# A minibinder on the acidic flank of ribose 5-phosphate isomerase B

The most distinctive residue of the site was a strand glutamate that offered a partner both its backbone and its carboxylate. It belonged to the target, ribose 5-phosphate isomerase B from the DPANN group, and lay beside a helix and an acidic loop. All structures and effects described here were computed, not measured.

Target sequence: MNKKIFIASDHAGFLAKQDIKEILLELGYEFEDLGPFNEDSVDFPIYAKKVAQKVQDNFNLSFGILICGSGNGMAIAANKFRGIRANLGYDEYSAKFSRLDNDANILTLRAREFDHSNYRKIIETFLTTEFSGLARHQRRIEQVTQMMEEN

Starting binder: RRPPRYVRAAVVAKFLLDQYFYFVRRLRASGDDDDDDDEARLAYHFRLLLIALRKSAHYDEDDGRAYVSVPDVRPLLRFLRRIRRRHRRRRRR

That glutamate, the target's Glu30, met the binder's short strand. The binder's first helix ran from there to the target's Glu39 and Asp40, while its third helix faced the target's Glu22, Leu25 and Glu26. Each mutant was compared with the reference, the best design up to that point.

## The opening loop and the first helix

The mutant with Arg5 to Ala and Arg74 to Glu was predicted to bind far worse and was dropped. Arg5, in the opening loop, had hydrogen-bonded to the backbone of the target's Leu27, and Arg74, in the third helix, had sat near the target's Arg120. Relieving that repulsion should have helped, yet no reliable pose emerged, perhaps because alanine lacked arginine's reach.

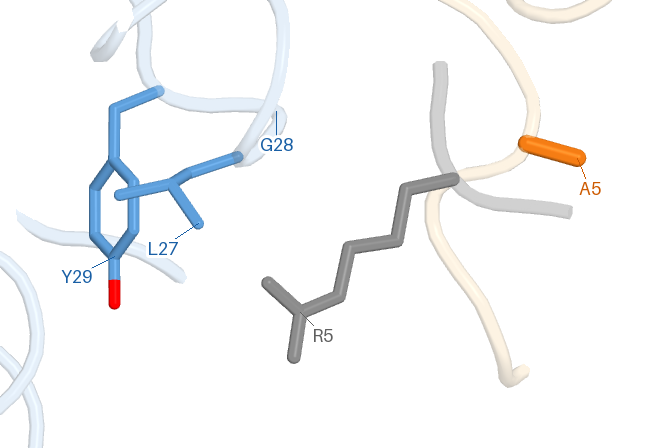
Arg5 to Ala, overlaid on the earlier pose near the target's Leu27, Gly28 and Tyr29, with the old side chain gray, the new one orange and target residues blue. Here and below, any dashes link polar atoms that lie close in one sampled model; the text follows the consensus of the predictions, so the two can differ.

In the model, Arg5 to Ile, Val12 to Glu and Arg25 to Tyr left the binder far worse at binding. In the first helix, Val12 had grazed the target's Leu25, and Arg25 had formed a salt bridge with the target's Asp40. Placing an acid beside a leucine and losing the loop's hydrogen bond were both plausible costs, but the pose was too uncertain to tell.

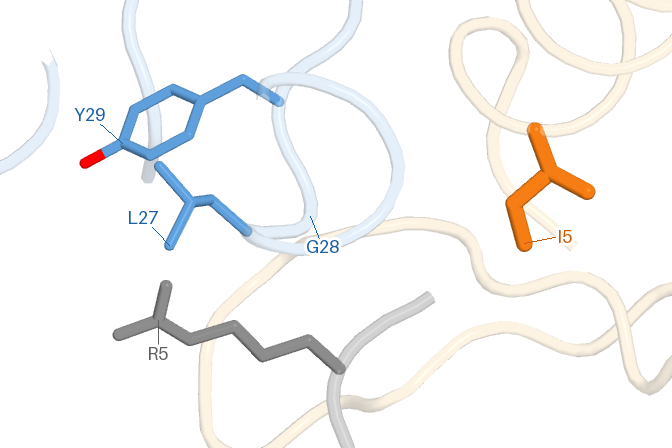
Arg5 to Ile, overlaid on the earlier pose near the target's Leu27, Gly28 and Tyr29.

When Phe15 to His and Arg25 to Leu were introduced, the predicted complex was far weaker, with no convincing arrangement. Phe15, in the first helix, had rested against the target's Lys21, Glu22, Leu25 and Phe31. Histidine offered less hydrophobic surface there, and leucine had no polar group for the target's Asp40.

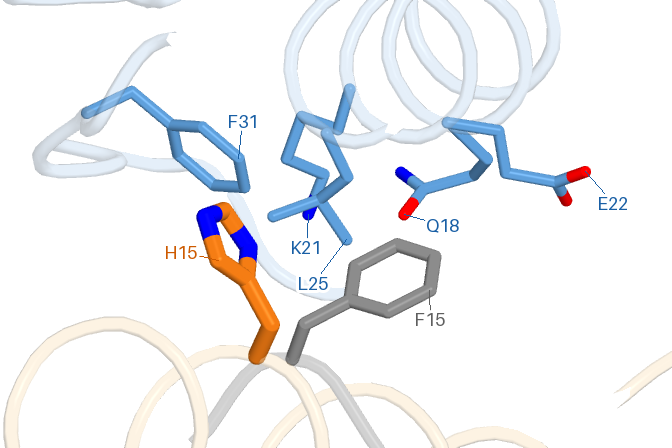
Phe15 to His, overlaid on the earlier pose among the target's Lys21, Glu22, Leu25 and Phe31.

With Val11 to Thr, Phe15 to His and Arg25 to Tyr built into the first helix, the target gained a tighter predicted partner, which became the reference. Thr11 kept valine's packing on the target's Phe31 and added a hydrogen bond to Glu30. His15 gave up some packing but hydrogen-bonded to the target's Lys21 and Glu22. Tyr25 stayed against the target's Asn38, trading the Asp40 salt bridge for a hydrogen bond. His15 and Tyr25 had each appeared in a much poorer mutant, so their value seemed to depend on the accompanying mutations.

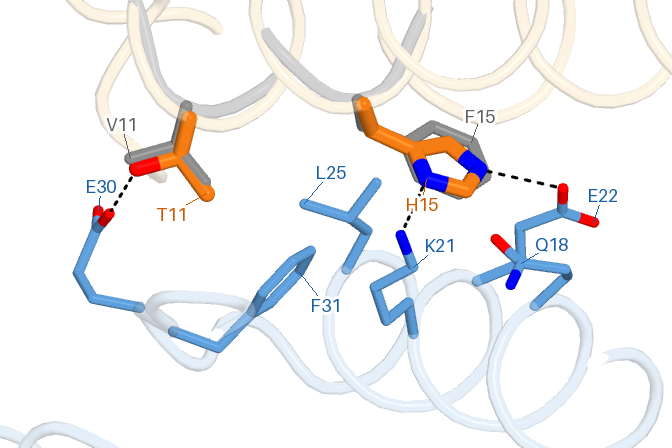
Phe15 to His and Val11 to Thr, with the target's Lys21, Glu22, Glu30 and Phe31.

For Val7 to Ile, His15 to Tyr and Arg84 to Lys, predicted binding was essentially unchanged, and the reference stood. On the strand, Ile7 lay against the target's Leu25 and Glu30, where valine had touched Gly28. Tyr15 replaced histidine's hydrogen bonds with packing on the target's Lys21, Leu25 and Phe31. In the third helix, Lys84 lost arginine's salt bridge to the target's Glu22. Added packing may have offset the lost polar contacts.

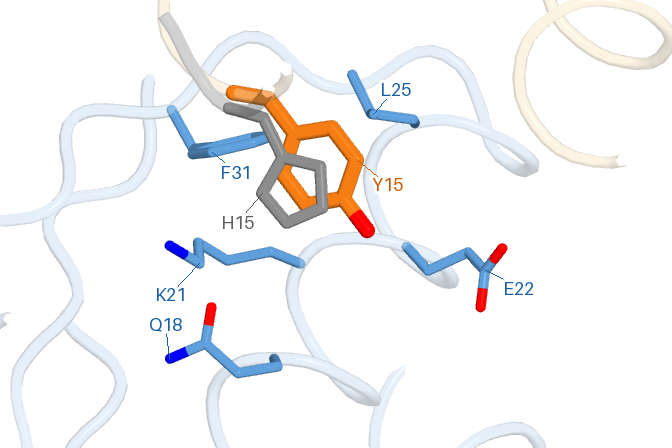
His15 to Tyr, with the target's Lys21, Glu22, Leu25 and Phe31.

The mutant with Arg5 to Lys and His15 to Leu brought no predicted gain or loss and was set aside. Lys5 still touched the target's Gly28 but lost the backbone hydrogen bond, so that bond looked dispensable here. Leu15 exchanged hydrogen bonds for nonpolar contact with the target's Lys21 and Leu25, and the binder's Val12 and Val73 also settled against that leucine. Position 15 apparently accepted either chemistry.

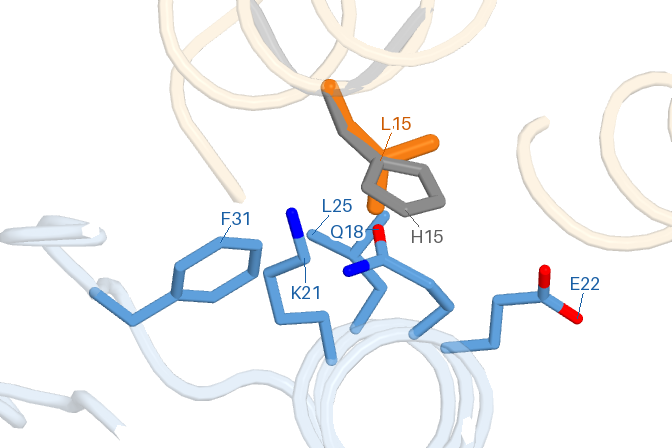
His15 to Leu, with the target's Lys21, Glu22 and Leu25.

## The strand and the tyrosine at the acidic loop

In the model, Arg8 to Met and Thr11 to Ala made the binder a much poorer partner, with no trustworthy pose. Arg8, on the strand, had lain against the target's Glu30 and made a backbone hydrogen bond to it. Methionine could in principle keep that bond, but neither new side chain had a polar group suited to the carboxylate, and alanine offered less to the target's Phe31.

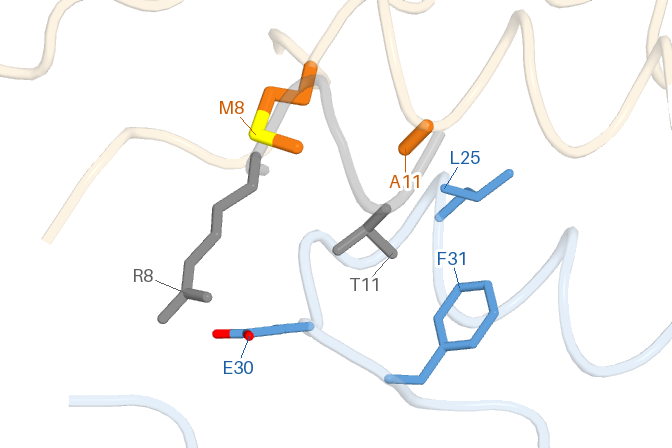
Thr11 to Ala and Arg8 to Met, with the target's Leu25, Glu30 and Phe31.

When Val7 to Tyr and Tyr22 to Phe were introduced, the predicted complex was far weaker and lacked a dependable pose. Tyr22, in the first helix, had packed against the target's Phe14, Leu15, Asn38 and Glu39 and hydrogen-bonded to Glu39. Phenylalanine removed just the hydroxyl, though a bulky ring at position 7, beside the target's Gly28, could equally have been responsible.

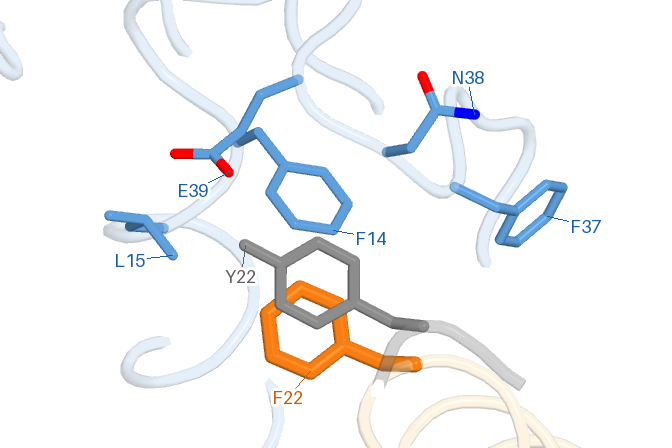
Tyr22 to Phe, overlaid on the earlier pose near the target's Phe14, Leu15, Asn38 and Glu39.

Given Val7 to Gly, Arg8 to Tyr and Tyr22 to Ile, the target was predicted to find the binder a far looser partner. No clear docking arrangement emerged. Glycine may have loosened the strand that met the target's Glu30, position 8 lost its charge, and isoleucine had neither the ring nor the hydroxyl of Tyr22.

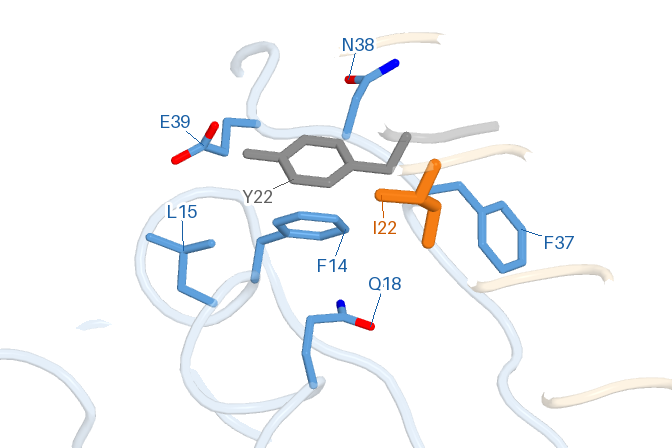
Tyr22 to Ile, overlaid on the earlier pose near the target's Phe14, Phe37, Asn38 and Glu39.

For Val7 to Met, Tyr22 to His and Val70 to Glu, computed binding deteriorated sharply and the pose became uncertain. The shorter histidine may not have reached the target's Glu39. Val70, in the third helix, had rested on the target's Glu26, where another acid would invite repulsion. Every replacement of Tyr22 had come with a change to Val7, so their effects could not be separated.

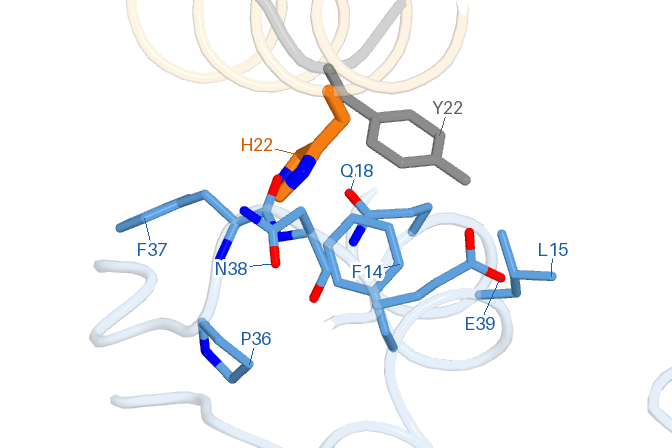
Tyr22 to His, overlaid on the earlier pose near the target's Phe14, Phe37, Asn38 and Glu39.

## The third helix and the edges of the site

The mutant with Arg91 to Leu and Arg92 to Ala was predicted to bind better and was kept as the reference. These positions, near the end of the third helix, made no lasting contact with the target before or after, so the contacts did not explain the gain. Thinning a run of arginines may have steadied the helix.

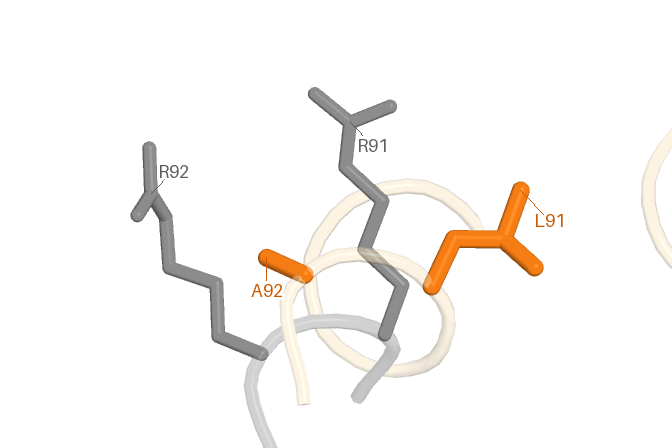
Arg91 to Leu and Arg92 to Ala, with no target residue close enough to draw.

In the model, Tyr25 to Phe and Val70 to Thr left the binder far worse at binding, and it could not be placed reliably. Phenylalanine lacked the hydroxyl to bond with the target's Asp40, while threonine made the contact with the target's Glu26 more polar. Either small change could have been the cause.

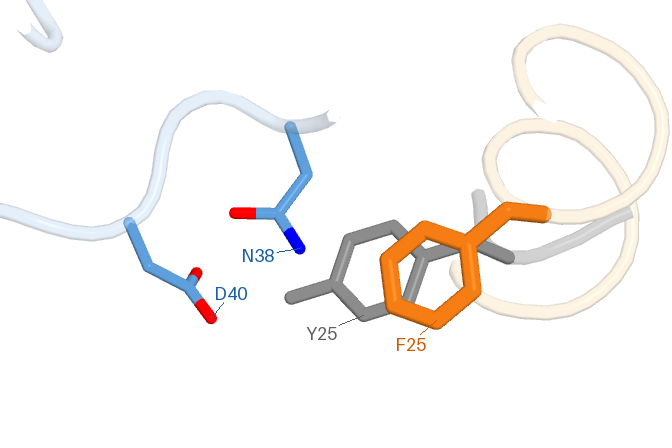
Tyr25 to Phe, overlaid on the earlier pose beside the target's Asn38 and Asp40.

When Val73 to Ile, Arg78 to Ala and His87 to Ile were introduced into the third helix, the predicted complex was much weaker, without a credible pose. Val73 had only brushed the target's Leu25, and the others had made no persistent target contact. These contacts offered little explanation, though the binder's own packing may have suffered.

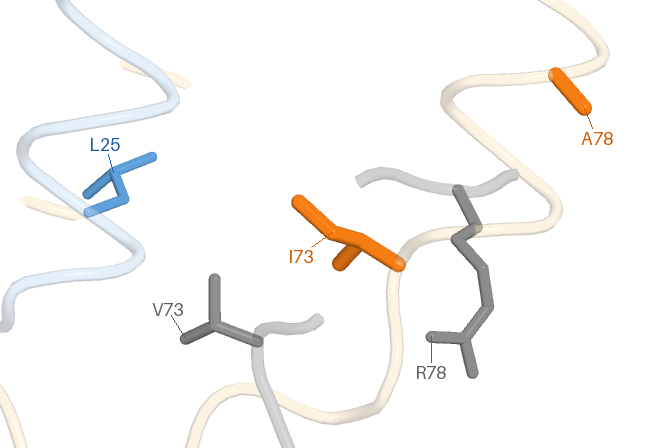
Val73 to Ile and Arg78 to Ala, overlaid on the earlier pose near the target's Leu25.

With Thr11 to Val, Arg26 to Ala and Leu77 to Arg, the target had a far looser predicted partner and the pose was unresolved. The first two mutations removed the groups that had bonded to the target's Glu30 and formed a salt bridge with its Glu39. Leu77, in the third helix, had nestled among the target's Glu22, Leu25 and Glu26. Arginine matched the acids in charge but may have fitted poorly against the leucine.

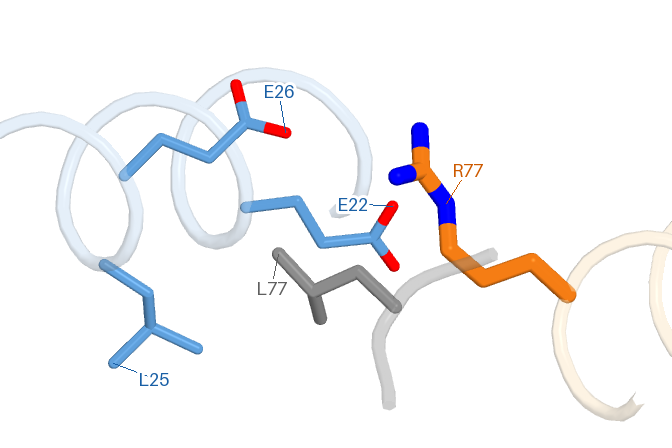
Leu77 to Arg, overlaid on the earlier pose among the target's Glu22, Leu25 and Glu26.

For Arg8 to Ser and Ala29 to Lys, predicted binding improved, and this mutant became the reference. Arg8 had formed a salt bridge with the target's Glu30 but sat near its like-charged Lys4. Serine avoided that repulsion, kept the backbone bond and added its own hydrogen bond to Glu30. In the first helix, Lys29 formed a salt bridge with the target's Asp40, where alanine had made no steady contact. The binder's Arg74 also no longer lay close to the target's Arg120. Either mutation could have supplied the gain.

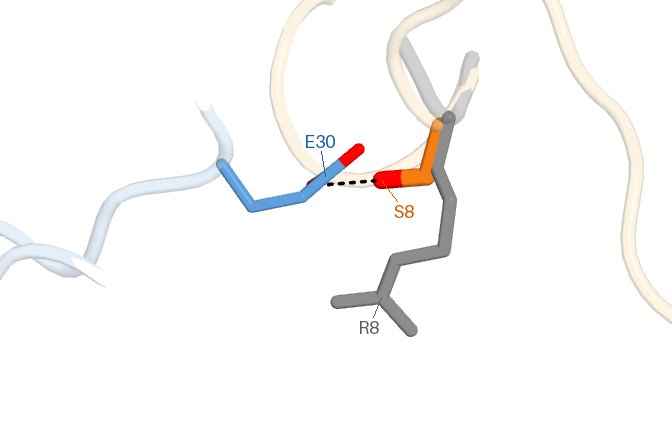
Arg8 to Ser, beside the target's Glu30.

The mutant with Asp34 to Glu and Arg89 to Ala gave no predicted gain or loss and was not carried forward. Neither position, in a loop and the third helix respectively, engaged the target steadily before or after.

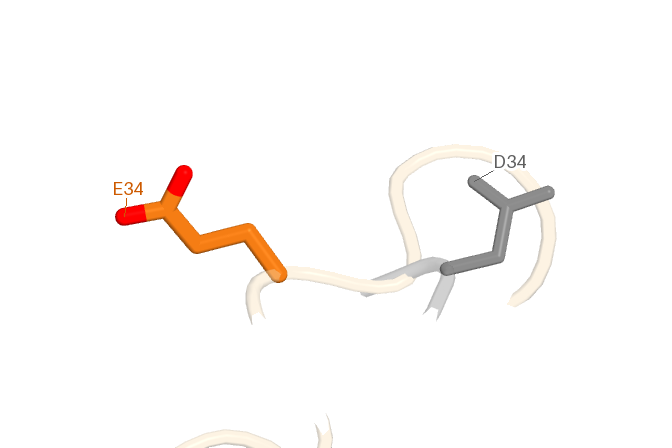
Asp34 to Glu, with the old binder overlaid on the new pose and no target residue close enough to draw.

## What the target wants

The best design carried Ser8, Thr11, His15, Tyr25, Lys29, Leu91 and Ala92. It had a confidently modelled interface and was predicted to bind far better than the starting binder.

Final binder: RRPPRYVSAATVAKHLLDQYFYFVYRLRKSGDDDDDDDEARLAYHFRLLLIALRKSAHYDEDDGRAYVSVPDVRPLLRFLRRIRRRHRRRLAR

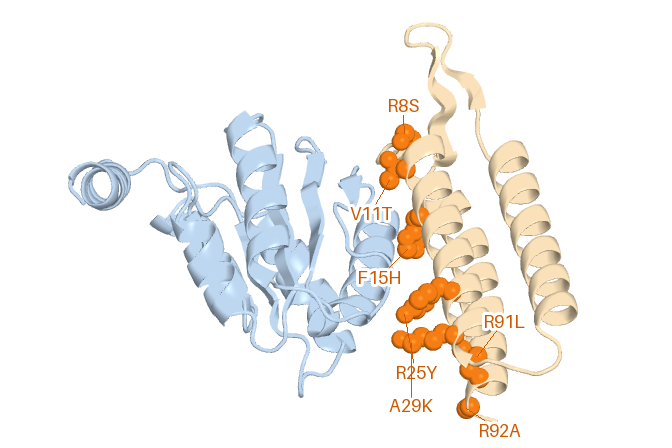
The final complex, with the target pale blue, the binder pale orange and side chains that differ from the start as orange spheres.

The predictions favored hydrogen-bond donors matched to the target's acids, although no mutation was tested alone. Small hydroxyl side chains at binder positions 8 and 11 suited the target's Glu30. Tyrosines at 22 and 25, backed by Arg26 and Lys29, suited its Glu39 and Asp40. Against the target's helix, binder position 15 accepted histidine, tyrosine or leucine, while Val70 and Leu77 supplied packing and Arg81 and Arg84 supplied salt bridges. Position 7 accommodated valine or isoleucine, and position 5 arginine or lysine.

The predictions argued against stripping the hydroxyls from the binder's Thr11, Tyr22 or Tyr25, putting glycine or a large side chain at position 7, or placing charges at the nonpolar positions 12, 70 and 77.